# Binding a nanobody to a MafI family immunity protein

A tyrosine flanked by acidic residues was the landmark of this site on the target, a MafI family immunity protein from Actinomycetes. The binder was a nanobody of 126 residues. All structures and effects on binding described here were computed, and none was measured at the bench.

Target sequence: MNHTQYPQYRSRLIELLNDSPITRAKVIQDVRELIVVGEYDLAFDTLCEWIYEDDLPISTAYHARLQELADEMNAVELVQALLEQVKDPK

Starting nanobody: QVQLVESGGGLVQAGGSLRLSCAASGRTLRFSARGWFRQAPGKEREIVGAITGRRGTTYYADSVRGRVTISRDYAQNTVYLQMNSLKPEDTAVYYCAAARPRAGGIFIEEEDYDYWGQGTQVTVSS

A model of the two together, with the target as the first chain:
């Protein structure tokens, strides 16, 4: 983690977590704790990896929010892999 | 179901090199922690090394440190174990393993891993 405390990362990651398709309380709590302690890269990784591994659907809008952070989190390949799971409601 | 398939094993001369591959079937496990273990005849299975998370943090057992490298190809959902300067004591069945995402895991124990391959034989001759 770079040494900067980026308050905008904390709030952005919390919002991404709250809006995520993840329903397992243990996972939600684990990701939230990482955000609270400033482990933003690991929190983002865990959030995206869990969505990917459980094949959880996400909207185009949610994916775009992940994409906004992808370069900053050095996670472009991870977020691109989630394109396979984009499914907008009709 | 998740399947891990090792390949690249075989017979190699001491001092030589070998590259093992571990492909995961389907799209799963692409970003999971991956480990390499080995079991020589009559011995307990032991860790060789692990690569955790997509950021590529690696661990290597002391017995192989400096001689092996673990890397991964996210597009092919494949993890590699490059082994150099091979010795007869490296002769073993090599297994790959994978774990589902977990915060804070160190992934150096067999119990940390959820999925296992069938193994590939590596034999190092003098």
């Amino acid at each position: 983690m770079n040494h900067t405390q980026y308050p905008q990362y904390r709030s952005r990651l919390i919002e991404l977590l709250n809006d995520s398709p993840i329903t397992r309380a243990k996972v939600i709590q684990d990701v939230r704790e990482l955000i609270v302690v400033g482990e933003y890269d690991l929190a983002f990784d865990t959030l995206c990896e869990w969505i990917y591994e459980d094949d959880l659907p996400i909207s185009t809008a949610y994916h775009a929010r992940l994409q906004e952070l992808a370069d900053e989190m050095n996670a472009v390949e991870l977020v691109q892999a989630l394109l396979e799971q984009v499914k907008d409601p009709k | 179901q998740v399947q891990l398939v090792e390949s690249g094993g075989g017979l190699v001369q001491a001092g030589g090199s070998l590259r093992l591959s571990c492909a995961a079937s389907g799209r799963t496990l692409r970003f999971s922690a991956r480990g390499w273990f080995r079991q020589a005849p009559g011995k307990e299975r032991e860790i060789v090394g692990a690569i955790t998370g997509r950021r590529g943090t690696t661990y290597y057992a002391d017995s192989v440190r400096g001689r092996v490298t673990i890397s991964r190809d996210y597009a092919q959902n494949t993890v590699y174990l490059q082994m150099n300067s091979l010795k007869p004591e490296d002769t073993a069945v090599y297994y790959c393993a994978a774990a589902r995402p977990r915060a804070g895991g160190i992934f150096i124990e067999e119990e940390d891993y959820d999925y296992w391959g069938q193994g590939t034989q590596v034999t190092v001759s003098s």

Numbering runs sequentially along each chain, without an antibody numbering scheme. The landmark, target Tyr52, was contacted by Arg27, Arg30 and Phe31 from the binder's CDR1 loop. In CDR2, Arg54 and Arg55 formed salt bridges with target Asp45, while Pro101 in CDR3 rested on target Trp50. Each variant was built from, and compared with, the best design so far, called the parent sequence.

## The loops around target Tyr52 and Asp45

Phe31Asn/Gly53Lys reduced predicted binding. Binder Phe31 had lain against target Glu49, Tyr52, Leu78 and Ala81, whereas binder Gly53 had no steady contact. The variant could not be placed with confidence, perhaps because a small polar amide was a poor substitute for a ring on that largely nonpolar patch.

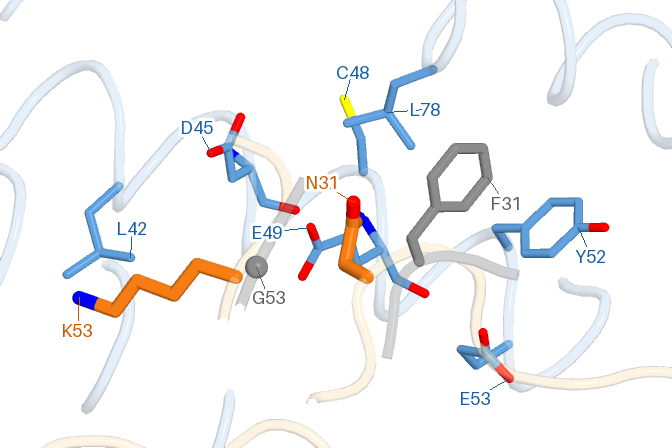
Phe31Asn/Gly53Lys near target Glu49, Tyr52 and Leu78, with old side chains gray, new ones orange and target residues blue. Each close-up shows one of several predicted models, with close polar atoms joined by dashes; only those that persist from model to model count as bonds in the text.

Arg54Ser/Pro101Lys ranked lower than the parent sequence and gave no reliable pose. Binder Arg54 had covered target Ala75 and Leu78 besides pairing with Asp45, and Pro101 had fitted against target Glu49, Trp50 and Glu53. Serine probably offered too little surface, and lysine lacked proline's rigidity.

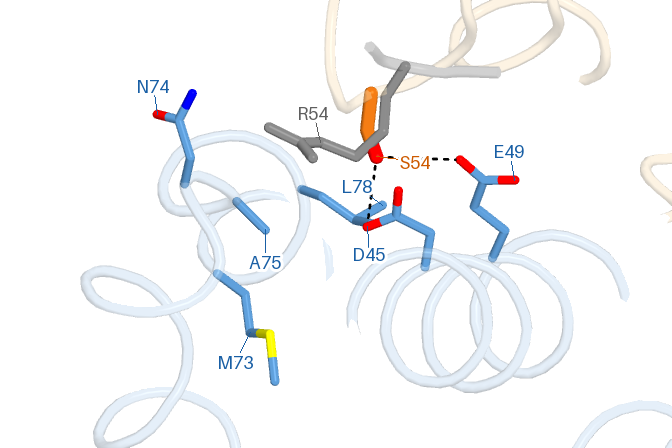
Arg54Ser beside target Asp45, Ala75 and Leu78.

Arg27Trp/Arg54His/Arg55Asn was predicted to be harmful. Binder Arg27 had formed salt bridges with target Asp55 and Glu84, and the other two arginines with Asp45. Removing so much positive charge opposite an acidic surface may explain why no clear binding mode emerged.

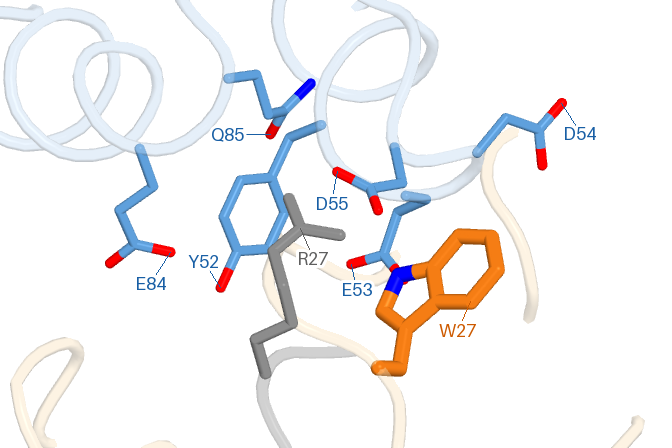
Arg27Trp among target Tyr52, Asp55 and Glu84.

Phe31Met/Arg54Met/Pro101Phe was a predicted loss, with an uncertain pose. Binder positions 31 and 54 had both pressed on target Leu78, and Pro101 on Trp50. All the new side chains were hydrophobic, which suggested that nonpolar character was not enough without a suitable shape.

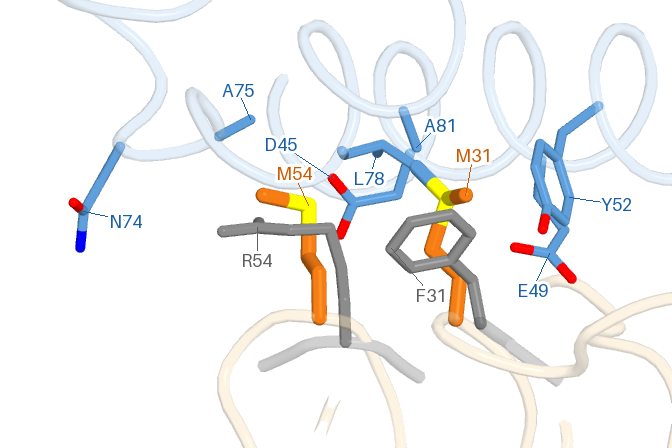
Arg54Met and Phe31Met near target Asp45, Tyr52 and Leu78.

With Arg27Trp/Leu29Asn/Gly53Tyr, predicted binding was reduced. Tryptophan could not reproduce the salt bridges of binder Arg27, and tyrosine added bulk where there had been no side chain. Binder Leu29 had bonded to target Glu53 through its backbone, which asparagine could also do in principle, but no dependable pose was available to show it.

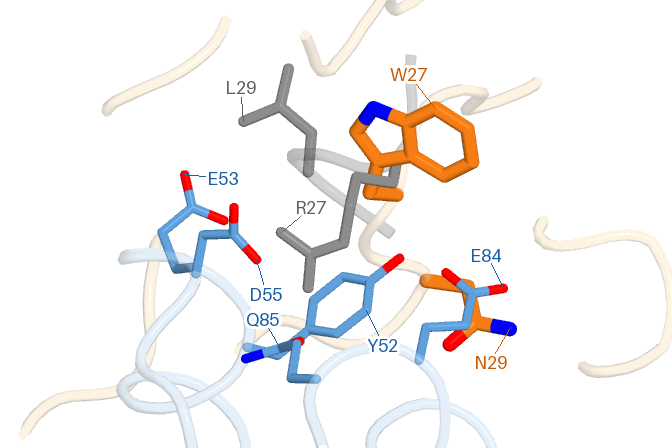
Arg27Trp and Leu29Asn near target Tyr52, Glu53 and Asp55.

Leu29Ile/Arg30Asp/Phe31Arg was predicted to be deleterious, and its placement was unresolved. Binder Arg30 and Phe31 had both leaned on target Tyr52. Aspartate brought negative charge toward an acidic helix, and arginine put a charge where the ring had met target Leu78; either could have been costly.

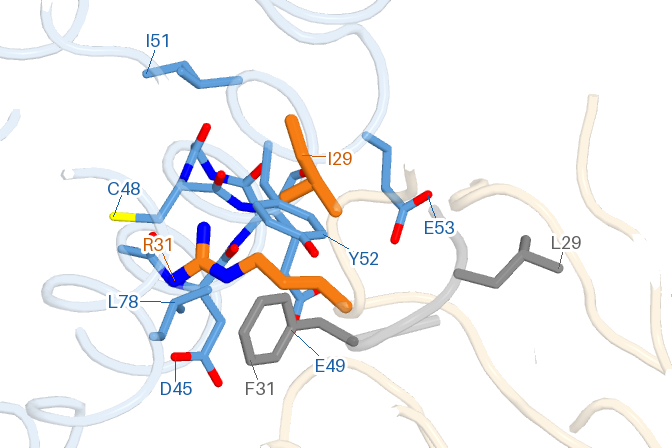
Phe31Arg and Leu29Ile near target Glu49, Tyr52 and Glu53.

Leu29Asn/Arg30Asn/Pro101Asn also ranked lower, without a convincing pose. Short polar amides plausibly covered target Tyr52 and Trp50 less well than binder Arg30 and Pro101 had. The starting design remained the parent sequence.

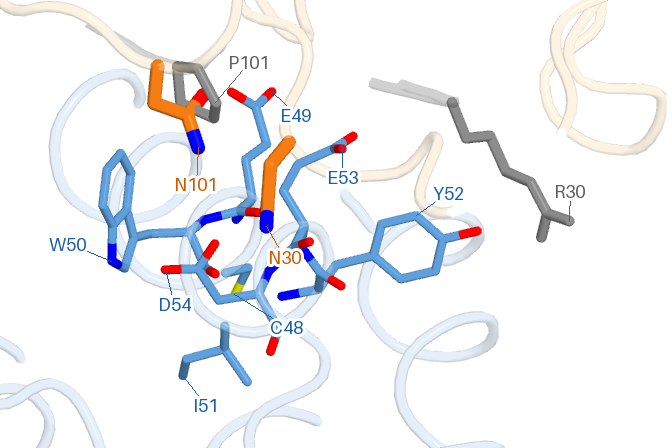
Pro101Asn and Arg30Asn near target Trp50 and Tyr52.

## The patch at target Ala75 and Leu78, and its surroundings

Arg54Phe/Ala103Gly improved predicted binding and became the parent sequence. Binder position 54 gave up its salt bridge to target Asp45 and its hydrogen bond to the Asn74 backbone. The new ring packed against target Asp45, Ala75, Glu77 and Leu78, and its backbone hydrogen-bonded to Glu49. Binder Ala103 had rested on target Leu34, whereas glycine only grazed Leu34, Leu42 and Thr46.

A flat ring may have suited Ala75 and Leu78 better than arginine did, especially as binder Arg55 still paired with Asp45. The contribution of the glycine could not be separated from that of the ring.

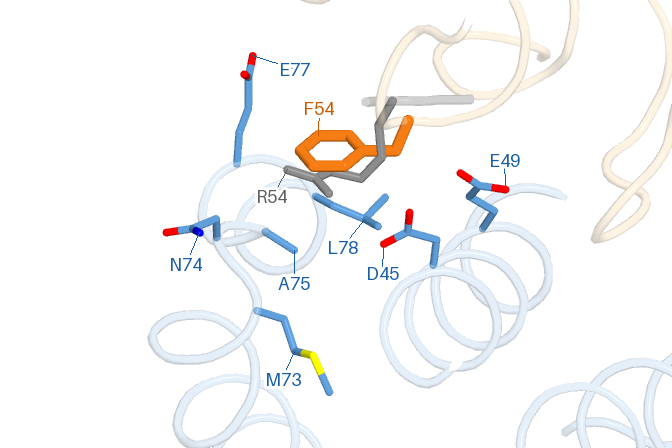
Arg54Phe against target Asp45, Ala75, Glu77 and Leu78.

Thr52Phe/Phe54Arg/Ala99Asn produced a large predicted loss and no trustworthy pose. It removed the binder's ring from target Ala75 and Leu78 and enlarged binder Thr52 and Ala99, neither of which had steadily touched the target. Arginine at 54 had been compatible with the starting pose, so the other replacements may have disturbed the loops.

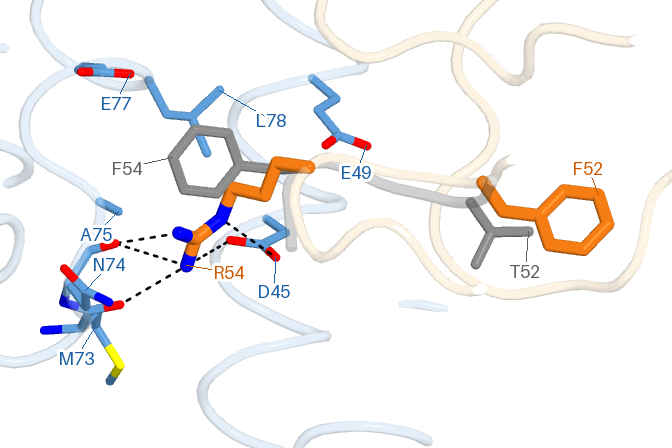
Phe54Arg and Thr52Phe near target Asp45, Ala75 and Leu78.

Arg27Glu/Phe31Leu/Pro101Asp ranked far lower. Binder Arg27 had paired with target Asp55, and Pro101 had lain against Glu49 and Glu53, so both new carboxylates were likely to meet repulsion. Leucine also offered target Tyr52 less surface than the ring had. The complex could not be modelled reliably.

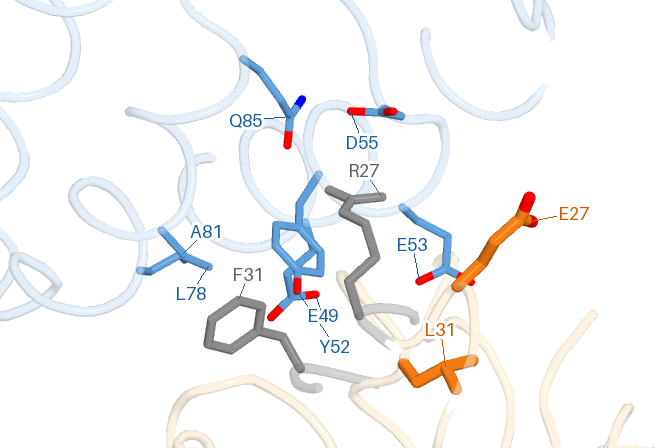
Arg27Glu and Phe31Leu near target Tyr52, Asp55 and Leu78.

Phe54Leu/Arg55Gly/Pro101Leu was predicted to be harmful and left the pose in doubt. Binder Arg55 had packed on target Asp41 and Asp45, paired with the latter and hydrogen-bonded to the Met73 backbone. Glycine could do none of this, and the leucines may have fitted target Leu78 and Trp50 less well than the rings they replaced.

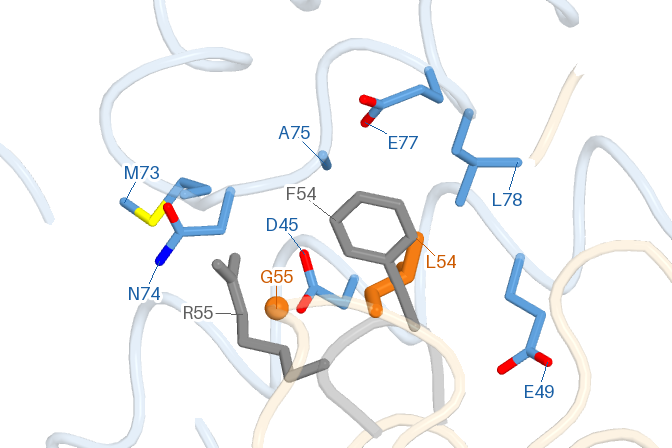
Phe54Leu and Arg55Gly near target Asp45, Met73 and Leu78.

Arg27Pro/Gly53Thr/Gly104Ile sharply reduced predicted binding, and no clear pose was found. Proline lacked both the backbone NH and the long charged side chain of binder Arg27, which had engaged target Tyr52, Asp55 and Gln85. The binder's glycines had just brushed target Glu49 and Leu42, where branched side chains may not have had room.

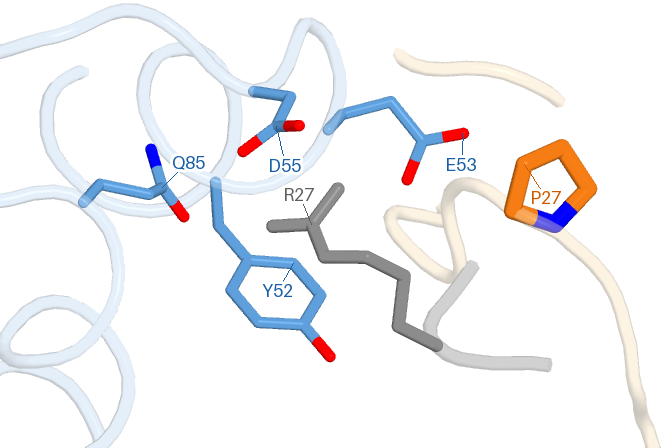
Arg27Pro beside target Tyr52, Asp55 and Gln85.

## The helix bearing target Glu49, Trp50 and Tyr52

Phe31Leu/Pro101Leu was predicted to be strongly deleterious, with no credible placement. Binder Phe31 had met target Tyr52 and Leu78, while Pro101 had packed on Trp50 and accepted a backbone hydrogen bond from it. No charge changed, so ring shape or loop rigidity probably mattered at one or both positions.

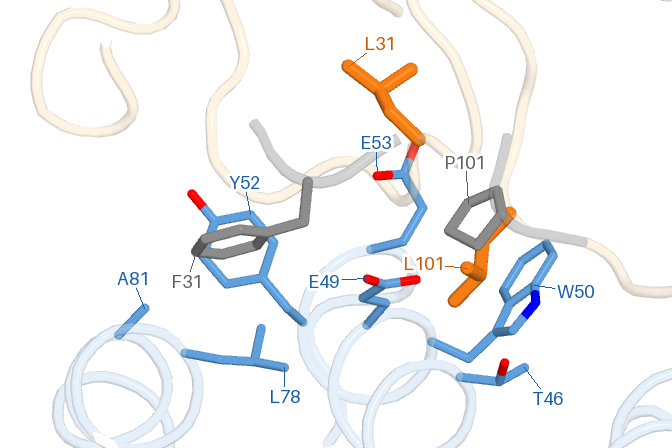
Phe31Leu and Pro101Leu near target Trp50, Tyr52 and Leu78.

Thr28Arg/Phe31Val/Gly103Leu ranked far below the parent sequence and had no well-defined pose. Binder Thr28 had only skimmed target Glu53. Valine was probably too short to span target Tyr52 and Leu78, and leucine may have been crowded where Gly103 had approached target Leu42 and Thr46.

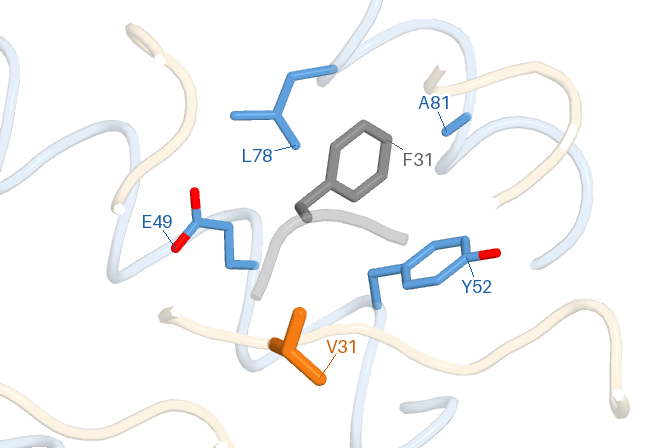
Phe31Val beside target Tyr52, Leu78 and Ala81.

For Phe31Tyr/Phe54Lys/Arg55Phe, predicted binding was greatly reduced. A hydroxyl was added to the binder ring facing target Leu78 and Ala81, the ring on Ala75 became a flexible cation, and the arginine paired with Asp45 was removed. With the pose uncertain, the tyrosine could not be judged on its own.

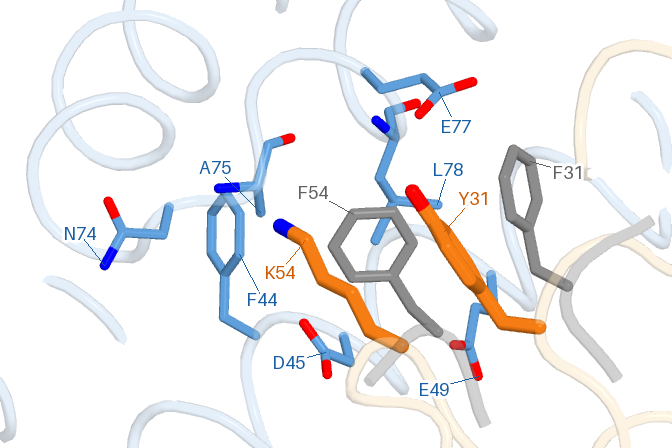
Phe54Lys and Phe31Tyr near target Asp45, Glu49 and Leu78.

Arg27Asn/Thr28Arg/Arg100Leu was a predicted gain and was carried forward as the parent sequence. Binder Asn27 kept only the backbone hydrogen bond to target Tyr52, but Arg28 packed on target Glu53 and formed a salt bridge with it. Leu100 still lay on target Trp50, shedding both a salt bridge to target Asp54 and a close approach to the like-charged target Arg24. Binder Gly103 also gained a backbone hydrogen bond to target Thr46.

The new ion pair and the relief of repulsion may have outweighed the lost contacts. Arg28 had also appeared alongside Phe31Val/Gly103Leu, so that earlier loss more likely came from those replacements.

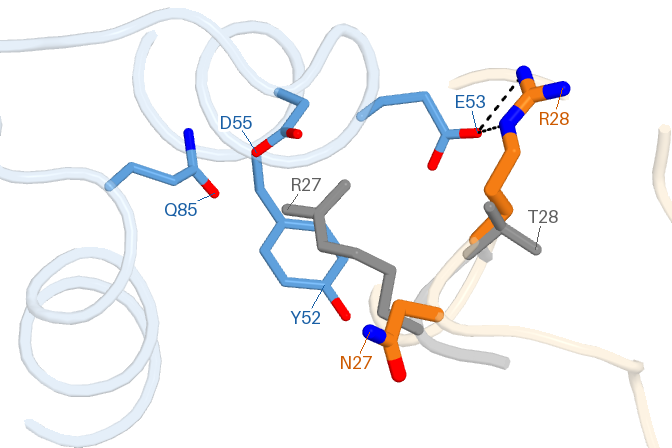
Arg27Asn and Thr28Arg near target Tyr52, Glu53 and Asp55.

## Where CDR1 and CDR2 met the target

Ser32Tyr/Phe54Arg/Arg55Asn was predicted to be very harmful, and the nanobody adopted a different pose. Binder Ser32 had made no steady contact, whereas Tyr32 packed on target Leu42 and hydrogen-bonded to Thr46. Position 54 left target Ala75, Glu77 and Leu78 and only grazed Leu42. Position 55 lost all steady contact, including its salt bridge to target Asp45. The tyrosine's new contacts apparently could not make up for the loss of the CDR2 grip.

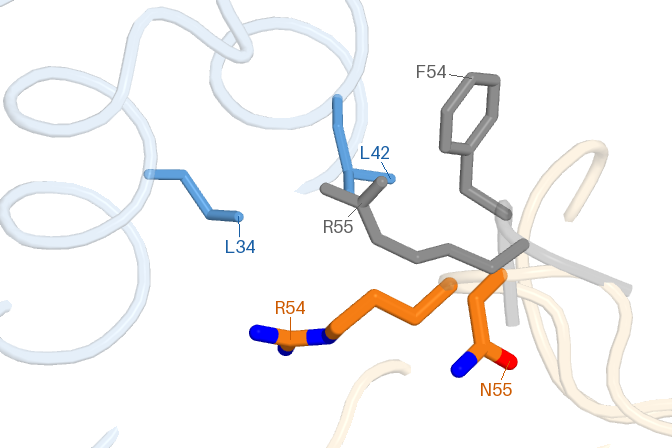
Phe54Arg and Arg55Asn with target Leu34 and Leu42.

Asn27Arg/Phe31Trp/Thr52Ser ranked higher and was kept. Binder Arg27 regained its salt bridge to target Asp55, its packing on Tyr52 and Asp55, and its hydrogen bonds to Gln85 and the Tyr52 backbone. Trp31 met the same target residues as phenylalanine, namely Glu49, Tyr52, Leu78 and Ala81, and its larger ring may have covered them more fully. Binder Ser52, like threonine, made no steady contact.

Elsewhere, binder Phe54 no longer packed on target Glu77, nor Pro101 on Glu53. The restored arginine and the larger ring were both plausible sources of the gain, but neither was tested alone.

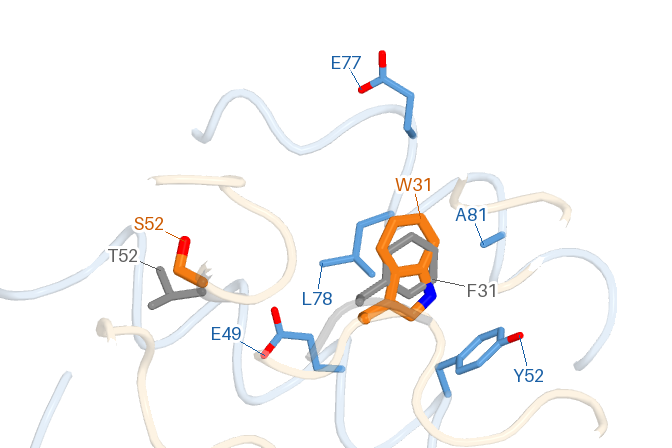
Phe31Trp and Thr52Ser near target Glu49, Tyr52 and Leu78.

## What the target wanted from a binder

That last variant was the best overall, differing from the start by Thr28Arg/Phe31Trp/Thr52Ser/Arg54Phe/Arg100Leu/Ala103Gly. It ranked far higher than the starting design, although its predicted interface was only moderately confident.

Final nanobody: QVQLVESGGGLVQAGGSLRLSCAASGRRLRWSARGWFRQAPGKEREIVGAISGFRGTTYYADSVRGRVTISRDYAQNTVYLQMNSLKPEDTAVYYCAAALPRGGGIFIEEEDYDYWGQGTQVTVSS

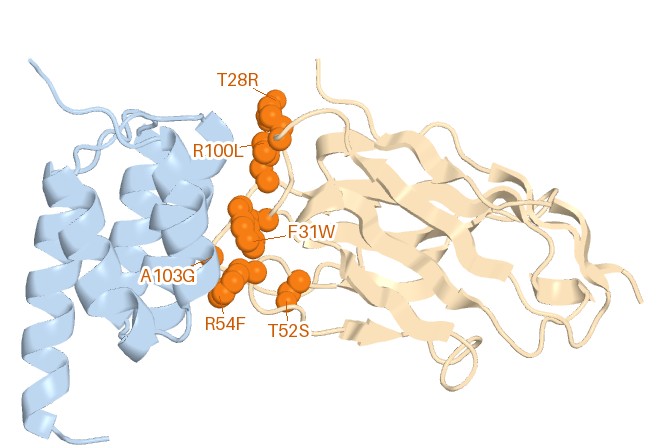
The final complex, with the target pale blue, the binder pale orange and side chains that differ from the start as orange spheres.

The predictions favored aromatic rings at the center of the interface: tryptophan or phenylalanine at binder position 31, against target Tyr52, Leu78 and Ala81, and phenylalanine at 54, against Ala75 and Leu78. Around them they favored arginines at binder positions 27, 28 and 55, facing target Asp55, Glu53 and Asp45 respectively, although Arg27 proved dispensable in one improved variant. Binder Leu29 contributed a backbone bond to target Glu53, and Arg30 contacted Tyr52. In CDR3, the preferred combination was Leu100 and Pro101 on target Trp50, with a small Gly103 whose backbone reached Thr46.

The predictions disfavored variants that put carboxylates opposite the acidic surface, traded the ring at 31 for a smaller or polar side chain, replaced Arg55 or Pro101, or enlarged the loop glycines. Because replacements always came in groups, these preferences were inferences from combinations. Positive charge was not favored everywhere: at binder positions 54 and 100, the higher-ranked designs gave up a salt bridge and carried a nonpolar side chain instead.